# A nanobody against Hsp90, side chain by side chain

The starting design is a 125-residue nanobody that lays its CDR3 across a largely helical surface of its target, a sequence from the Massilimicrobiota chaperone Hsp90 that may represent a single domain.

Target sequence: MNAKQLDEVVHKTQELIKTPTCCQELKEMAEKWLKSIGSENEALMTQQYMTELKEDIMPIDNLIAFASSKDGQIYFGESKAKEIVRHSQEIQAQGAQYCDCPACAIVEDILKTLEG

Starting nanobody: EVQLVESGGGVVQPGRSLRLSCAASGFTISNYNMHWVRQAPGKGLEWIGNINTRGSAYYNPSLKSLVTISRDDSTNTLYLQMNSLRAEDTAIYYCARSEGGHPFGGDKIGPFDSWGKGTLVTVSS

This is the structural model for those sequences.
């Protein structure tokens, strides 16, 4: 990862930590990764960060399936669940593979840079 | 076998507080997302909130000022503290378990795979 890519990922990671839709597990891993930059542990922590990012991004098919389910309707409420399904189907038709919430959008950008 | 048993329900006066318990057996509750869900007479199921494996609690925004979810890992018990009870809080209260899932809205979402039988709370003046 070159200096430009590292700077981009650092900025996106700082944005991710502030994002309300970022789960606690990812926030903690992101903070650990930021502290590792420039240390002998950076490479290991980058691999652990990539693994957590991949586990924590929401596939659009999974979101549609859950929000369409009885349990999803209990969790979100009927009105919100229908809104989630409608929006998710719309972006899926446009080619989206993941949820477009702020956290997932940032995670997708970070993964493209780290893998690219 | 996985079992969830709620207790602590009963008749309470409006404005009072009540703490419900959910005793879990057949699994360790700190390894799962644990939820409270209620059903008022003639209405659908309403999610109250959960506590995740790391001990962070998430709440239905309409209820978050009225409820607190906690657990005691040493007794394998989930709790729901309800304050300033109103007649509209009359419901059957269920605890439920979900395995981890994908993050959404700052929480990890996934299906409920075990439910308790519920405990009735009646708020009556």

All structures and binding outcomes here are computed predictions, not measurements. Residues are numbered sequentially along each chain, without an antibody numbering scheme.

In CDR3, Phe104 and Ile109 rest on hydrophobic target side chains, with His102, Asp107 and Lys108 making polar contacts nearby. The nanobody's Phe112 joins framework residues Val37, Leu45, Trp47 and Trp115 around target Ile74, while Arg54 reaches from CDR2 to target Glu25 and Glu28. Each mutant is made from, and compared with, the best design so far, which I call the template.

## The middle of CDR3

Given F104E, binding is expected to be greatly diminished. Phe104 sits against target Leu63, Phe76, Ile84 and Cys99, whereas the glutamate mutant cannot be placed reliably. Burying a carboxylate among those nonpolar groups is probably too costly.

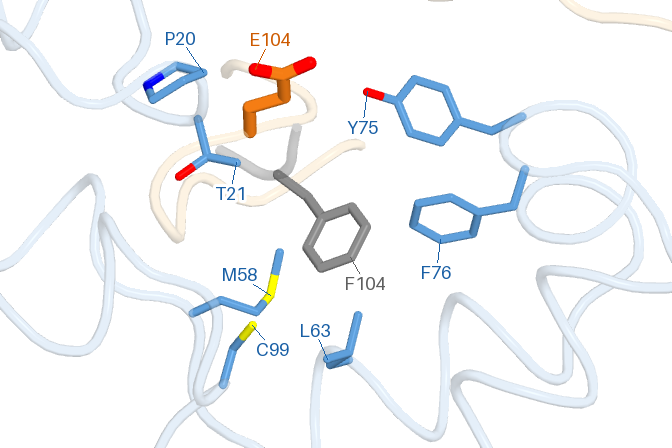
F104E, with the old side chain in gray, the new in orange and target residues, including Leu63, Phe76 and Cys99, in blue. The close-ups each come from a single predicted structure, whose polar contacts are dashed; the text goes by what most predictions agree on, which may be fewer bonds.

With F104Y, predicted binding improves, and this mutant becomes the template. Tyrosine keeps the aromatic ring and the same target partners, so the contacts do not reveal what the hydroxyl adds.

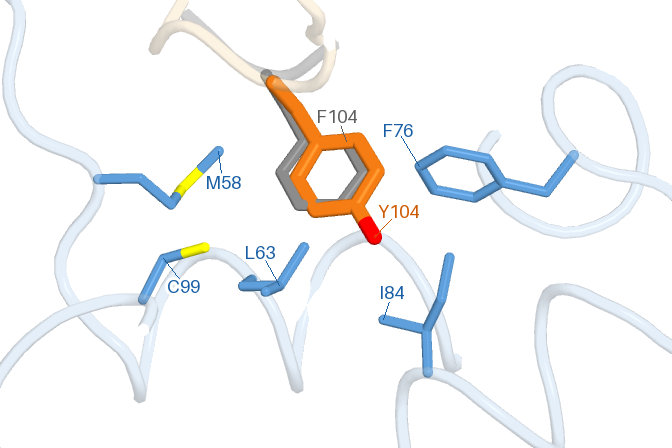
F104Y among target Met58, Leu63, Phe76, Ile84 and Cys99.

The Y104L/G106D mutant is predicted to lose much of its affinity. In the template, Tyr104 covers the hydrophobic patch and Gly106 makes a main-chain hydrogen bond with the backbone of target Thr21. The mutant has no dependable pose, which could reflect the missing ring, the loss of glycine's flexibility, or both.

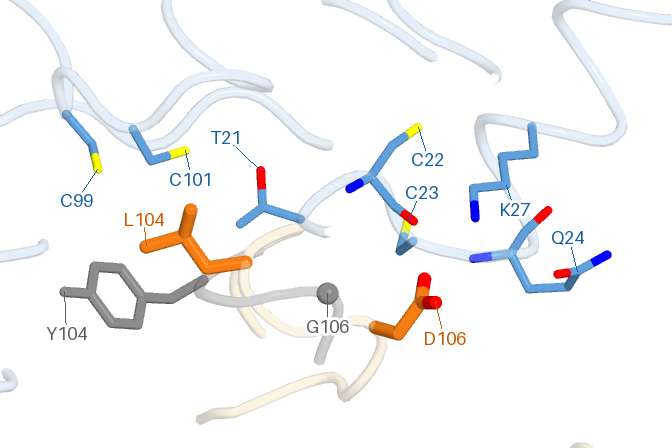
Y104L and G106D, with target Thr21, Cys22, Cys23 and Cys99.

## CDR1

The N33Y mutant should, by prediction, bind far less tightly than the template. Asn33 has no consistent partner on the target, while the tyrosine hydrogen-bonds to target Glu25. The contacts leave the loss unexplained, and a new hydrogen bond evidently need not make a better design.

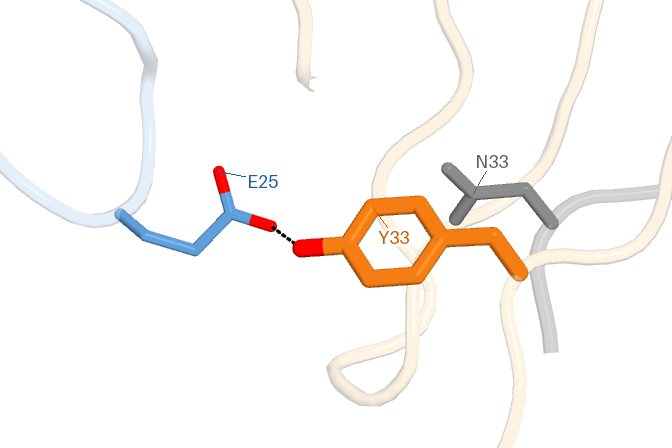
N33Y beside target Glu25.

## The flanks of CDR3 and the CDR2 edge

D107P, applied to the template, yields a much looser binder in the prediction. Asp107 hydrogen-bonds to target Tyr75, and with proline no convincing complex emerges. Proline removes the carboxylate and restricts the backbone, and either might unsettle the loop.

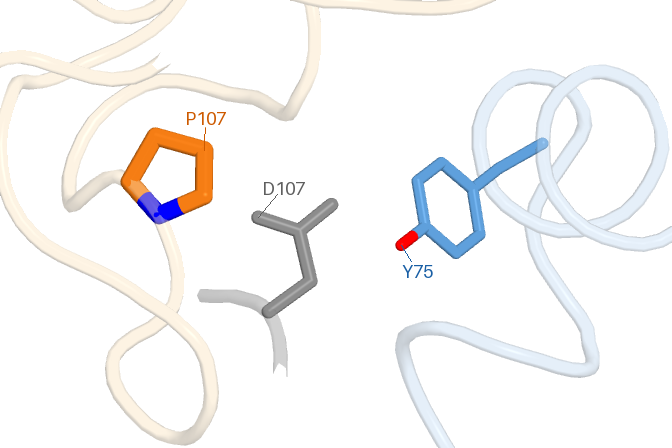
D107P laid onto the template's pose, beside target Tyr75.

The F112N mutant is modelled as a far weaker binder than the template. Phe112 lies against target Asp71 and Ile74, and its backbone hydrogen-bonds to that aspartate. The mutant's placement is uncertain, but since asparagine could offer the same backbone bond, the lost ring is the likelier cause.

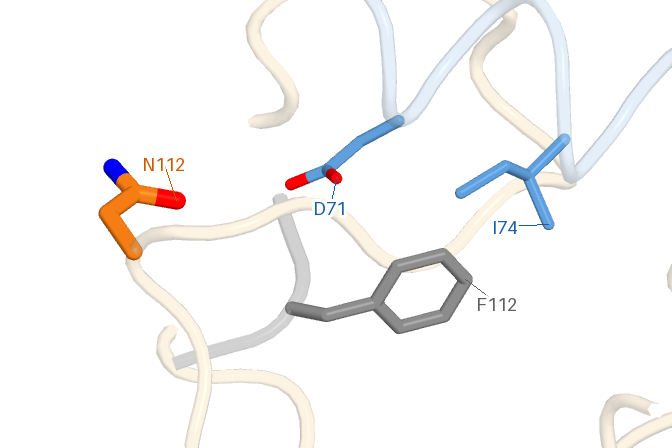
F112N superposed on the template's pose, with target Asp71 and Ile74.

Given R54N and G110Q together, expected binding falls sharply. The template's Arg54 forms salt bridges with target Glu25 and Glu28, and its Gly110 just grazes target Phe66. The mutant finds no settled position, and I cannot separate lost charge from added bulk.

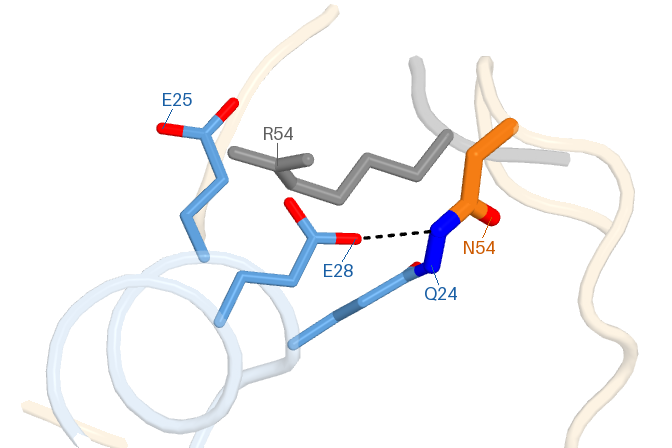
R54N near target Gln24, Glu25 and Glu28.

With R54Y and Y104N, predicted binding weakens greatly. The pair removes both the charge facing the target glutamates and the ring on the hydrophobic patch, leaving no trustworthy pose. A small polar residue probably suits that patch poorly, though this mutant does not isolate the effect.

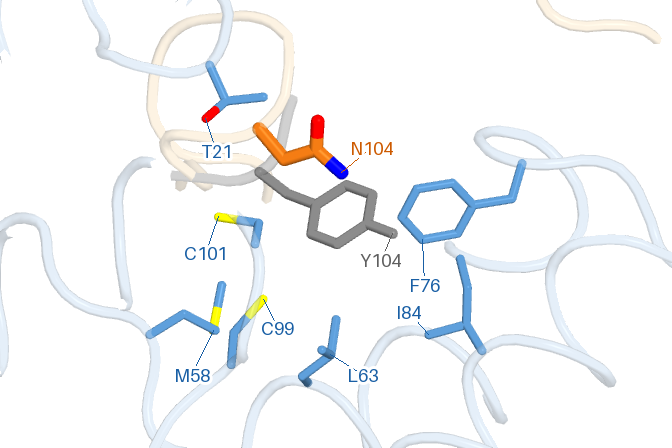
Y104N with target Leu63, Phe76, Ile84 and Cys99.

The G110Y mutant is predicted to lose a great deal of affinity. Where glycine only brushes target Phe66, tyrosine leaves the binding mode unresolved. I suspect there is too little room for a ring, or that the loop cannot keep its shape with one.

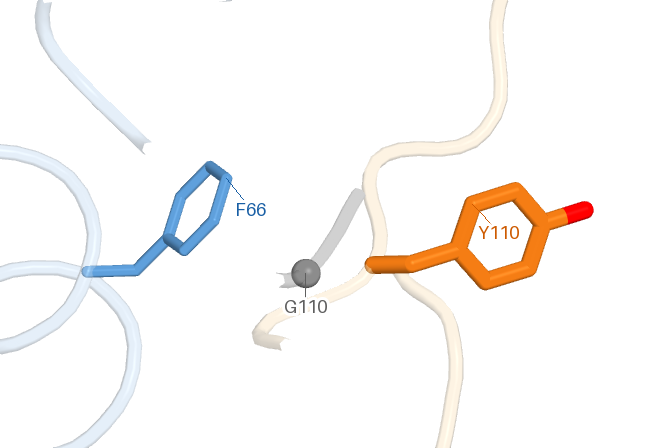
G110Y next to target Phe66.

The R54Y/F112Y mutant should bind far less tightly, according to the calculation. No reliable pose shows what becomes of Arg54's place beside the target glutamates or Phe112's against target Ile74. The extra hydroxyl at binder position 112 may fit badly, but the replacement at 54 could equally be responsible.

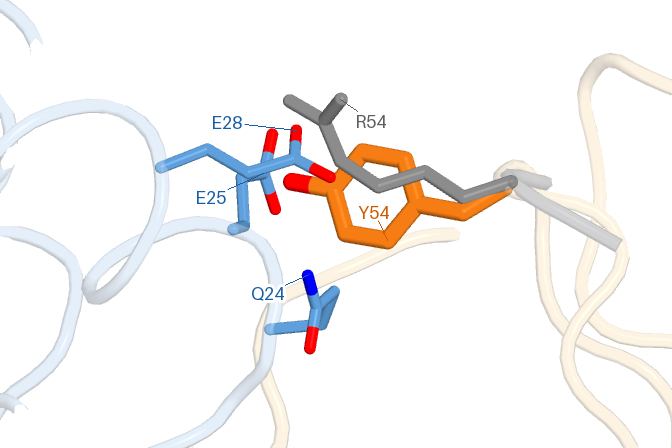
R54Y overlaid on the template's pose, near target Gln24, Glu25 and Glu28.

## Either side of Tyr104

P103M and G105E, applied together, yield a much tighter predicted binder, and both pass into the template. Pro103 touches target Cys23 and Asp56. Methionine keeps those partners, extends to target Cys22, Leu26, Ala103 and Cys104, and forms a backbone-to-backbone hydrogen bond with target Asp56. Gly105 hardly meets target Thr21, whereas glutamate makes a salt bridge with target Lys80. Nearby, the binder's His102 and Lys108 pick up packing against target Ile57 and Cys23, respectively.

The flexible methionine plausibly fills nonpolar space that proline cannot reach, and it has the backbone NH that proline lacks. Still, both replacements add contacts, and neither can be credited alone.

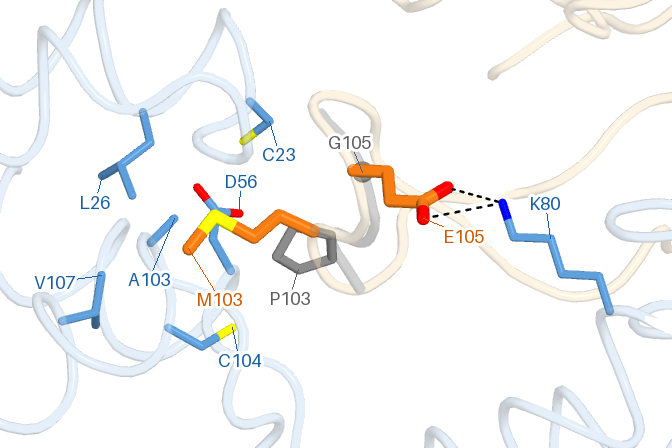
P103M and G105E with target Cys23, Leu26, Asp56, Lys80, Ala103 and Cys104.

## CDR2 and the target glutamates

The R54G mutant is a stronger binder in the prediction and becomes the template. Arg54 by now lies against target Glu25 and Glu28, with a salt bridge to the latter. Glycine keeps no lasting contact, and a backbone hydrogen bond between binder Trp47 and target Ile74 also goes. These losses do not explain the gain, though ordering and desolvating the arginine may cost more than its salt bridge returns. Lost charge now looks a less convincing explanation for the earlier double mutants involving this position.

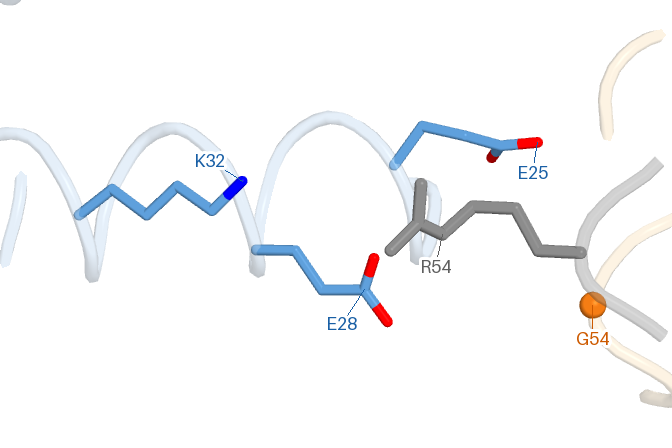
R54G with target Glu25, Glu28 and Lys32.

## Along the CDR3 loop

Given G110A, binding is expected to be essentially unaltered, and the template keeps glycine. Alanine skims target Phe66 just as glycine does, and the backbone bond from binder Trp47 to target Ile74 returns. Set beside the tyrosine and glutamine mutants, this suggests room for a methyl group but perhaps little more.

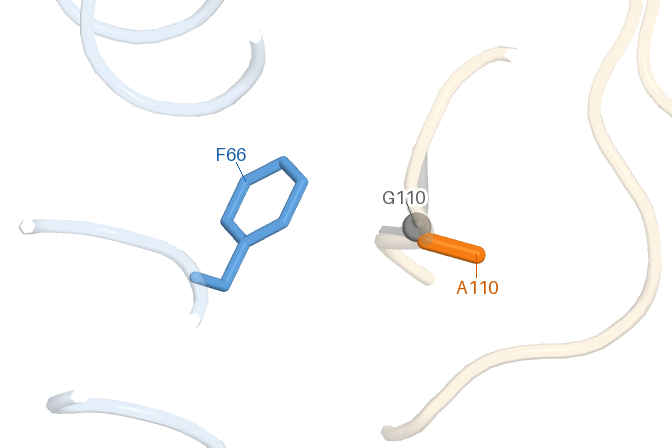
G110A beside target Phe66.

With D107G and I109T, predicted binding weakens. Gly107 gives up the hydrogen bond to target Tyr75 and only brushes target Cys23. Ile109 spans target Met58, Phe66, Tyr75 and Phe76, whereas the smaller, more polar threonine retains just Phe66 and Tyr75. Either loss could account for the decline.

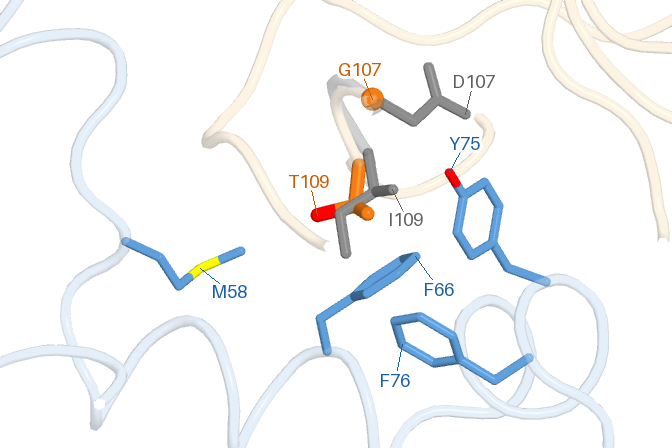
I109T and D107G with target Met58, Phe66, Tyr75 and Phe76.

The K108Y mutant is predicted to keep about the template's affinity, and lysine stays. Lys108 leans on target Cys23 and forms a salt bridge with target Asp56. Tyrosine hydrogen-bonds to that aspartate instead and packs against target Cys23, Glu25 and Asp56. Elsewhere, the backbone of binder Gly54 gains a hydrogen bond to target Glu25, while Met103 loses touch with target Cys104. The exchanges appear to cancel.

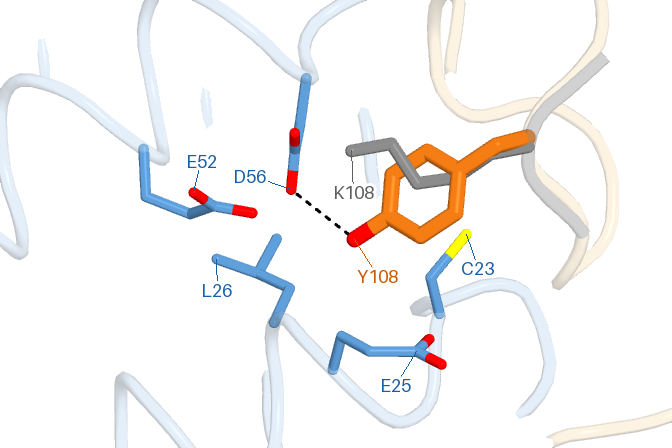
K108Y among target Cys23, Glu25, Leu26, Glu52 and Asp56.

The G106R/P111M mutant should, as modelled, bind far less tightly than the template. Gly106 makes the backbone bond to target Thr21, and Pro111 lightly touches target Phe66 and Asp71, but the mutant has no well-defined pose. Glycine and proline often set a loop's shape, so either replacement might distort CDR3.

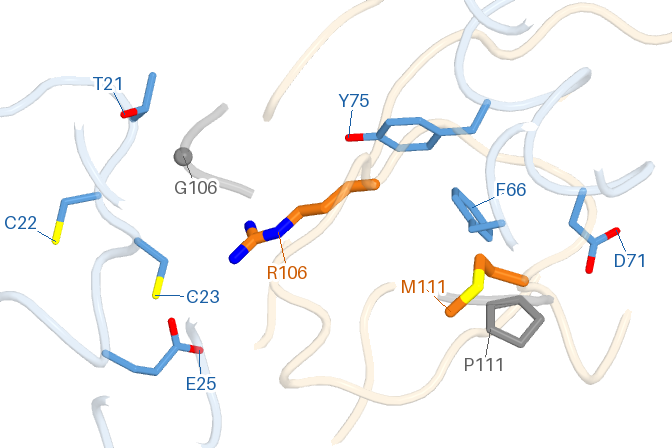
G106R and P111M laid onto the template's pose, with target Thr21, Phe66 and Asp71.

The G101D/Y104A mutant is a far weaker binder by prediction, with no credible placement on the target. Alanine removes the ring from the hydrophobic patch, and aspartate adds negative charge where Gly101 just reaches target Glu55. Lost packing and charge repulsion are both plausible.

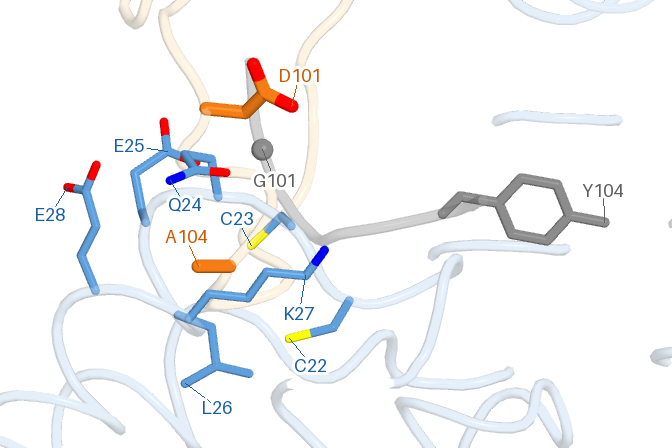
Y104A and G101D superposed on the template's pose, with target residues Cys22 through Glu28.

## What this surface asks of a binder

The best design of the series carries R54G, P103M, F104Y and G105E. It is predicted to bind far better than the starting nanobody, through a confidently modelled interface.

Final nanobody: EVQLVESGGGVVQPGRSLRLSCAASGFTISNYNMHWVRQAPGKGLEWIGNINTGGSAYYNPSLKSLVTISRDDSTNTLYLQMNSLRAEDTAIYYCARSEGGHMYEGDKIGPFDSWGKGTLVTVSS

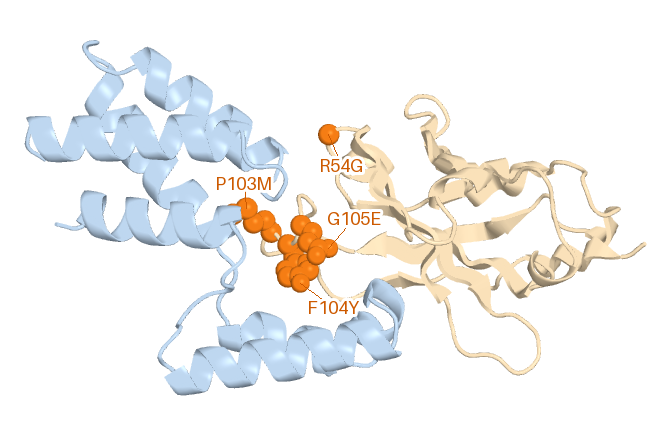
The final complex, with the target in pale blue, the binder in pale orange and side chains that differ from the start as orange spheres.

The predictions favor an interface built on hydrophobic CDR3 side chains. Binder position 104 calls for an aromatic ring, preferably tyrosine, against target Leu63, Phe76, Ile84 and Cys99. Ile109 covers the adjoining patch, and Phe112 shares target Ile74 with the framework. Met103 and Glu105 are favored as a pair, one reaching the nonpolar cluster around target Leu26 and the other meeting target Lys80.

Around this core, the favored design keeps hydrogen bonds from His102 to target Asn62 and nearby backbone, from Gly106 to target Thr21, and from Asp107 to target Tyr75. Binder position 108 can engage target Asp56 through either lysine or tyrosine, position 110 does best with glycine or alanine, and position 54 prefers glycine to arginine despite the lost salt bridge.

The predictions argue against giving the binder an acidic residue at 104, proline at 107, a small polar residue at 112, or tyrosine's bulk at 33 or 110. They also suggest caution in replacing Gly101, Gly106 and Pro111, although that evidence comes only from double mutants.